Biochemist: The target is a VOC family protein from unclassified Shimia, with this sequence: MALAALTNIITLSISVSDRHASAAWFEEKLGFTLRYHLDDVGWSELNTKTDGVILGMGEQAEPKPGNCVPVFGVEDMEAARSALEAANVRFDGPTQEIPEMVKLATFYDPDNNAFMLAQDLSSQ

The starting binder is this nanobody: QVQLVESGGGLVQAGGSLRLSCAASGFTFSKMPRYWYRQAPGKEREWVAAIDGDGDETEYADSVKGRFTISRDNAKNTVYLQMNSLKPEDTAVYYCYVAFYQGYWGQGTQVTVSA

Structural biologist: All structures and binding outcomes here are computed, not measured.

Biochemist: With each chain numbered sequentially, the first step is Q102D, in the binder's CDR3 loop. What happens?

Structural biologist: It is predicted to weaken binding. The glutamine hydrogen-bonds to the target's S13 side chain and the backbone of S13 and N67, and touches V69. The aspartate variant cannot be placed reliably. Shorter, charged and lacking a side-chain donor, aspartate probably cannot reproduce those bonds. The starting design remains the incumbent, our best so far.

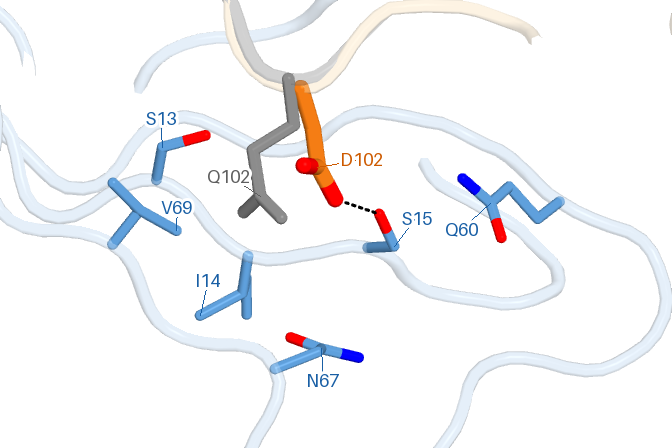
Q102D, with the old side chain gray, the new one orange and target residues, including S13, N67 and V69, blue. Only one of the repeated predictions is pictured each time, with dashes for its possible hydrogen bonds; the text goes by what most predictions agree on, which may be fewer bonds.

Biochemist: What about Y35H, in CDR1?

Structural biologist: Predicted binding is essentially unchanged. Tyrosine rests against target Q96. Histidine keeps that contact, adds a hydrogen bond to it and reaches target P94, while binder Y37 gains a bond to target D92. These extra contacts bring no clear benefit, so tyrosine stays.

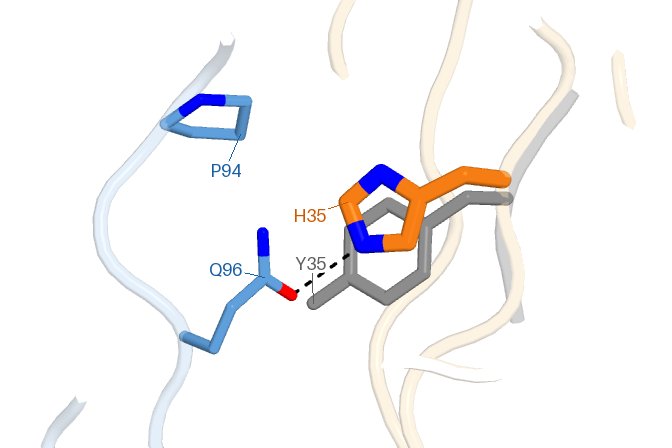
Y35H beside target P94 and Q96.

Biochemist: And P33Q/Y104S, which changes both CDR1 and CDR3?

Structural biologist: Computed binding stays about level, and neither replacement is kept. Proline only grazes target E97 and I98, and glutamine finds no lasting partner. Serine retains tyrosine's hydrogen bond to the target's E59 backbone, but loses the bond to G42 and the packing against E59 and Q60. The salt bridge from binder E44 to target R90 also goes. Either these contacts matter little or the replacements offset each other.

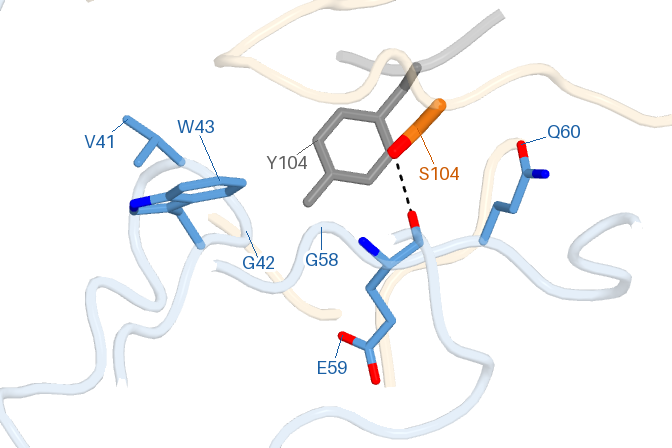
Y104S with target G42, E59 and Q60.

Biochemist: How does K31R/G103F fare, in the same two loops?

Structural biologist: It gives a large predicted gain and becomes the incumbent. Glycine 103 has no persistent contact, whereas phenylalanine lies against the target's V69, T106, A114 and M116, and its backbone bonds to Q60. At binder position 31, lysine skims target P99 and arginine makes no stable contact. Covering a mostly nonpolar patch with a ring is the likelier explanation, though the step does not separate the two replacements.

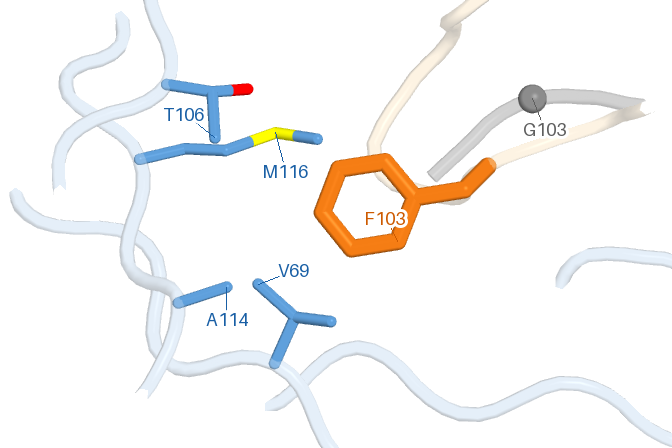
G103F with target V69, T106, A114 and M116.

Biochemist: On that background, what does P33H do in CDR1?

Structural biologist: Predicted affinity increases, and histidine is carried forward. In the incumbent, proline touches target Q96 and I98. Histidine sits against Q96 and hydrogen-bonds to it through the binder backbone. Nearby, binder R31 now meets target I98 and bonds to the backbone of target P99, although binder Y35 and F100 lose some packing. Removing proline frees a backbone NH and may let the loop settle differently.

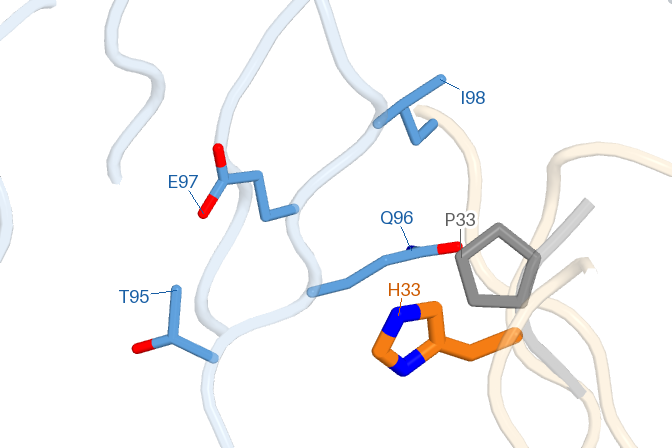
P33H alongside target T95, Q96, E97 and I98.

Biochemist: What if histidine also goes in nearby, with R31H?

Structural biologist: Computed binding goes down, so arginine stays. Its contact with target I98 and its bond to the target's P99 backbone give way to glancing contacts along Q96 to P99. Histidine probably lacks the reach to lie along this stretch and donate a hydrogen bond at its end.

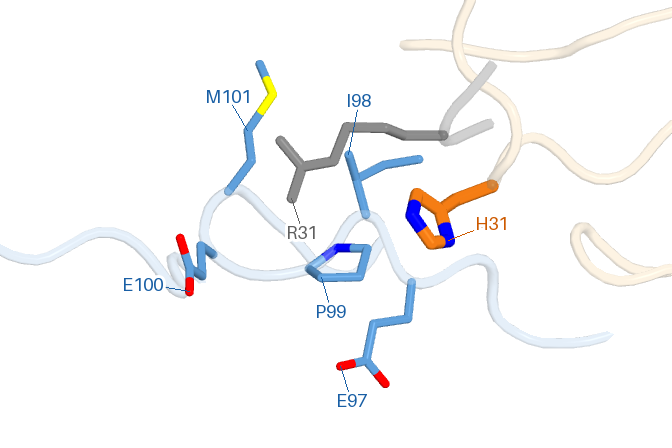
R31H near target I98, P99 and E100.

Biochemist: Back in CDR3, what comes of Y101H?

Structural biologist: A large predicted loss. Tyrosine nestles against the target's W43, V71 and L104, with its backbone bonded to S13. The histidine variant has no dependable bound arrangement. I infer that a smaller, more polar ring suits this hydrophobic surface poorly. The incumbent stands.

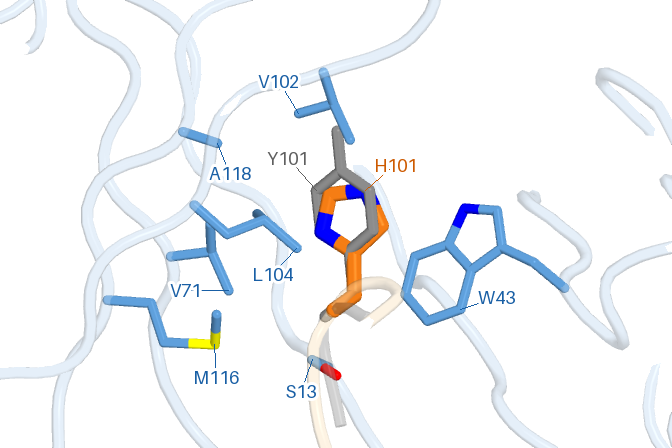
Y101H among target S13, W43, V71 and L104.

Biochemist: And Y104F, which removes just a hydroxyl from that loop?

Structural biologist: Predicted binding is reduced, and tyrosine is retained. Both rings lean on target Q60, so the contacts do not explain the difference.

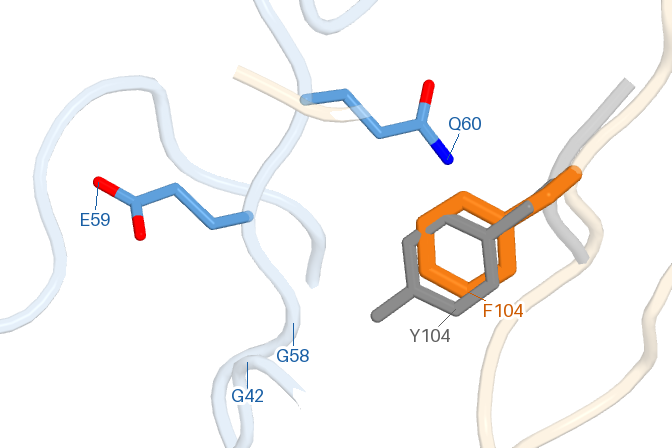
Y104F beside target G58, E59 and Q60.

Biochemist: What happens when two CDR3 neighbours change together, in Y101I/Q102F?

Structural biologist: The pair is predicted to weaken binding greatly and is dropped. In the incumbent, Y101 covers target W43, V71 and L104, while binder Q102 bonds to the target's S13 and S15 side chains and the S13 and N67 backbone. Where the variant sits is uncertain. Isoleucine removes a broad ring and phenylalanine removes a hydrogen-bonding amide, so either or both could be responsible.

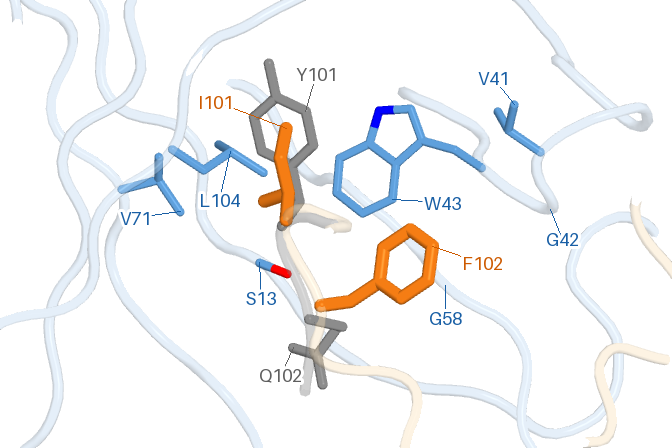
Y101I/Q102F with target S13, W43, V71 and L104.

Biochemist: How about A99P, earlier in the binder's CDR3?

Structural biologist: Predicted affinity increases sharply, making this the new incumbent. Alanine and proline both bond to target Q96 through their backbone, so the contact changes lie elsewhere. Binder Y35 gains hydrogen bonds to the backbone of target P94 and Q96, and binder R31 settles against the target's own P99, while binder F103 loses its backbone bond to target Q60. Proline restricts backbone motion and may hold CDR3 in a shape that also helps CDR1 meet the target.

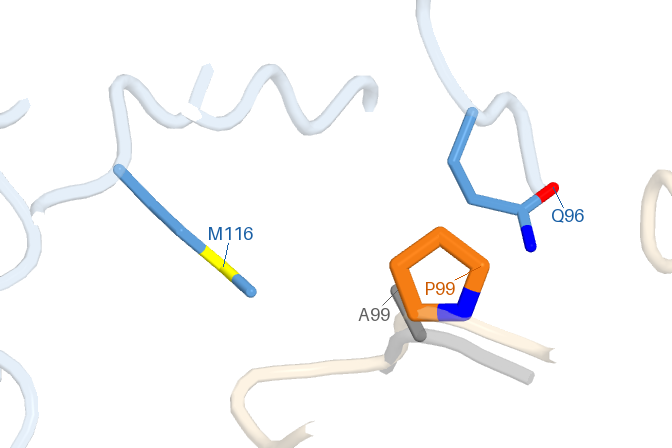
A99P near target Q96 and M116.

Biochemist: What is the result of F27V/Y104Q, in CDR1 and CDR3?

Structural biologist: Computed binding goes down steeply, and both aromatic residues stay. Binder F27 contacts target V41, and binder Y104 contacts target Q60. With valine and glutamine, no trustworthy placement emerges. Losing the rings may remove useful packing, but I cannot assign the loss to either position.

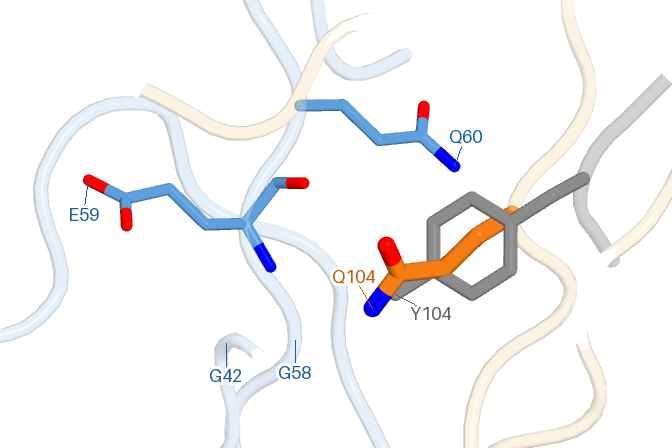
Y104Q with target G42, E59 and Q60.

Biochemist: F100M exchanges one hydrophobic CDR3 side chain for another. How does it compare?

Structural biologist: Predicted binding is greatly reduced. Phenylalanine fits among the target's V41, W43, I98, M101 and L104, whereas methionine only brushes V41, I98, L104 and their surroundings. CDR1 contacts shift too: binder M32 loses target V41, and binder H33 loses its backbone bond to target Q96 while gaining contact with target P99. The pocket seems to need the breadth and rigidity of a ring as well as hydrophobicity. Phenylalanine stays.

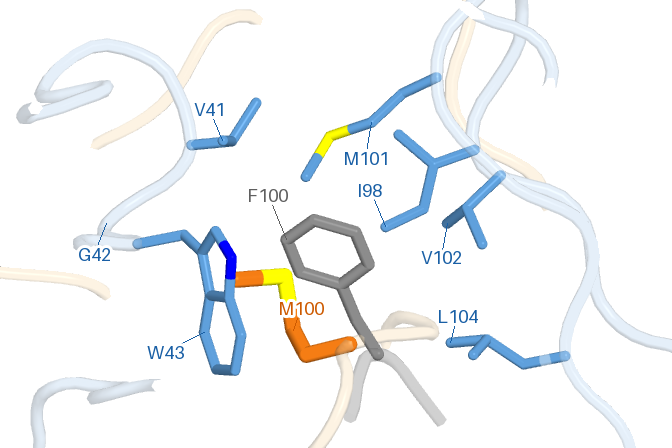
F100M among target V41, W43, I98, M101 and L104.

Biochemist: Returning to binder position 99, what does P99L do?

Structural biologist: It brings a predicted loss, so proline is kept. Leucine preserves the backbone bond to target Q96 and adds contact with M116. However, binder R31 no longer rests on target P99, and binder Y35 loses its bond to target P94, both contacts that arrive with the proline. Some hydrogen bonds form elsewhere, yet the result fits the idea that loop shape matters more here than added bulk.

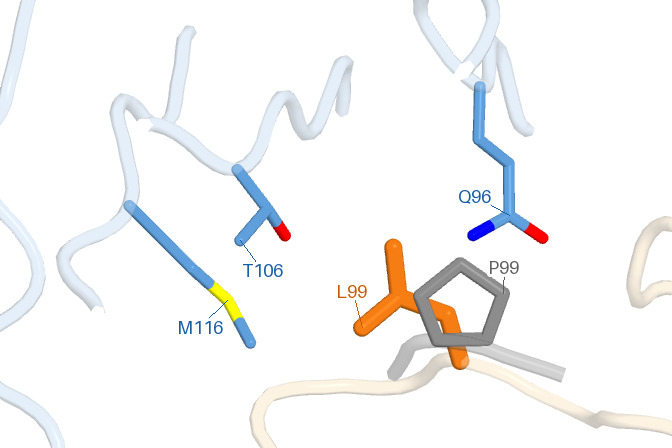
P99L beside target Q96, T106 and M116.

Biochemist: And Q102M, with a side chain of similar length?

Structural biologist: Predicted affinity decreases sharply, leaving the incumbent in place. Glutamine lies against the target's I14 and S15 and hydrogen-bonds with S13, S15 and N67. The methionine variant has no convincing position on the target. Together with the aspartate result, this suggests that neither length nor polarity alone is enough, and that the site favors an amide able to both donate and accept hydrogen bonds.

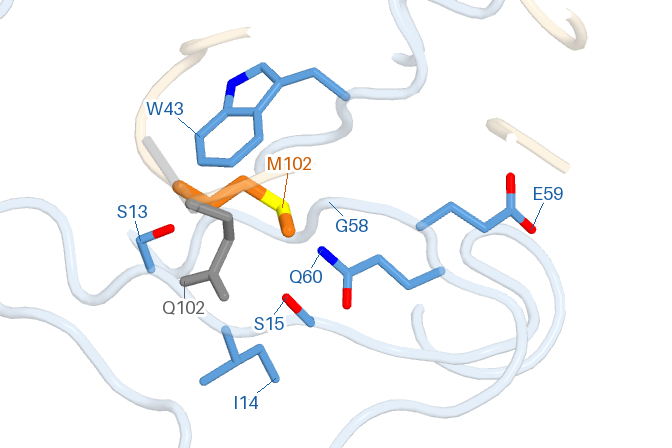
Q102M with target S13, I14 and S15.

Biochemist: What about Y97L/Y101W, both in CDR3?

Structural biologist: That step is a large predicted loss and is set aside. Binder Y97 has only faint contact with target D92 and T106, while binder Y101 sits against target W43, V71, V102 and L104. The variant's geometry is too uncertain to describe. Tryptophan may be too bulky for the site, but leucine could also disturb the base of the loop.

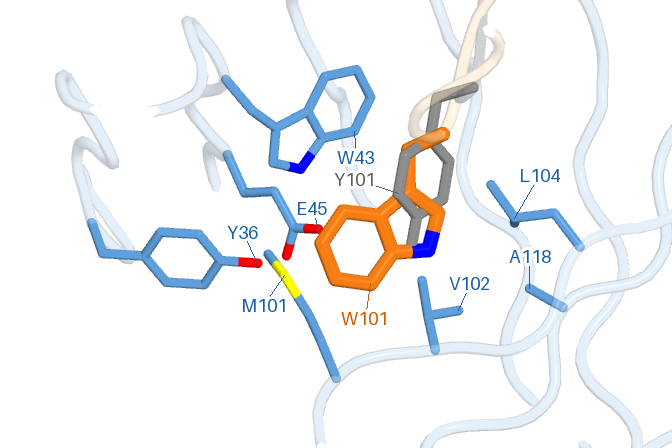
Y101W near target W43, V102 and L104.

Biochemist: And Y101Q/F103L, in the same loop?

Structural biologist: It is predicted to weaken binding severely, and neither replacement is adopted. The tyrosine covers the target surface around W43 and L104, and the phenylalanine covers target V69, T106, A114 and M116. The variant cannot be positioned with confidence. Glutamine is polar and leucine is smaller than the ring it replaces, so both patches may be less well covered, though their shares of the loss are unknown.

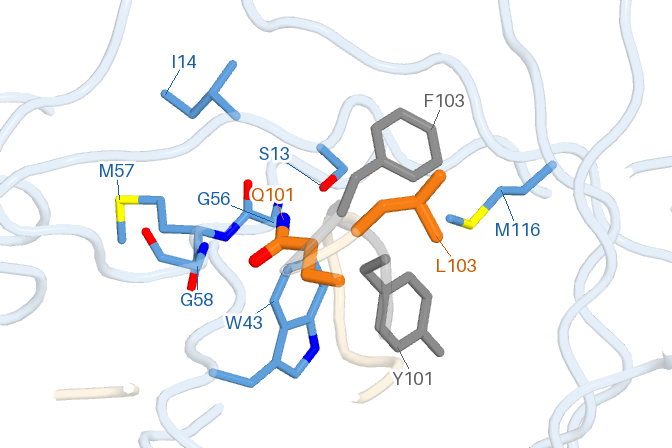
Y101Q/F103L laid onto the earlier design's pose, with target S13, I14, W43 and M116.

Biochemist: Which design comes out best overall?

Structural biologist: The one carrying K31R/P33H/A99P/G103F. Its predicted binding is greatly improved over the start, and its interface is modelled with confidence.

Its sequence is: QVQLVESGGGLVQAGGSLRLSCAASGFTFSRMHRYWYRQAPGKEREWVAAIDGDGDETEYADSVKGRFTISRDNAKNTVYLQMNSLKPEDTAVYYCYVPFYQFYWGQGTQVTVSA

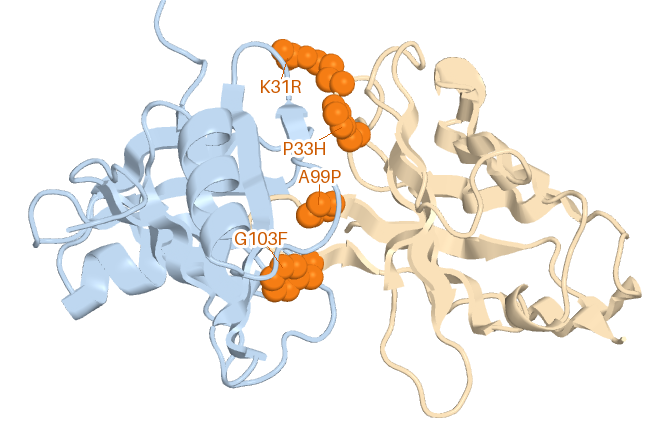
The whole final complex, with the target pale blue, the binder pale orange and the side chains changed by K31R/P33H/A99P/G103F as orange spheres.

Biochemist: So what does this target want from a binder?

Structural biologist: The predictions favor a CDR3 that lays aromatic rings on the target's hydrophobic strand surfaces: binder F100 against target V41, W43 and I98, binder Y101 against target W43, V71 and L104, and binder F103 against target V69, A114 and M116, although the evidence for F103 comes from paired replacements. Among those rings, they favor glutamine at binder position 102, bonding to target S13, S15 and N67. On either side, they prefer proline at binder position 99, probably for loop shape, and tyrosine over phenylalanine at 104.

In CDR1, they favor arginine's reach at 31 and histidine over proline at 33, which join binder Y35 along the target's P94 to P99 stretch. They argue against swapping the binder's ring at 100 for a flexible chain, putting a smaller polar residue at 101, giving up the amide at 102, or trading proline at 99 for leucine's extra contact.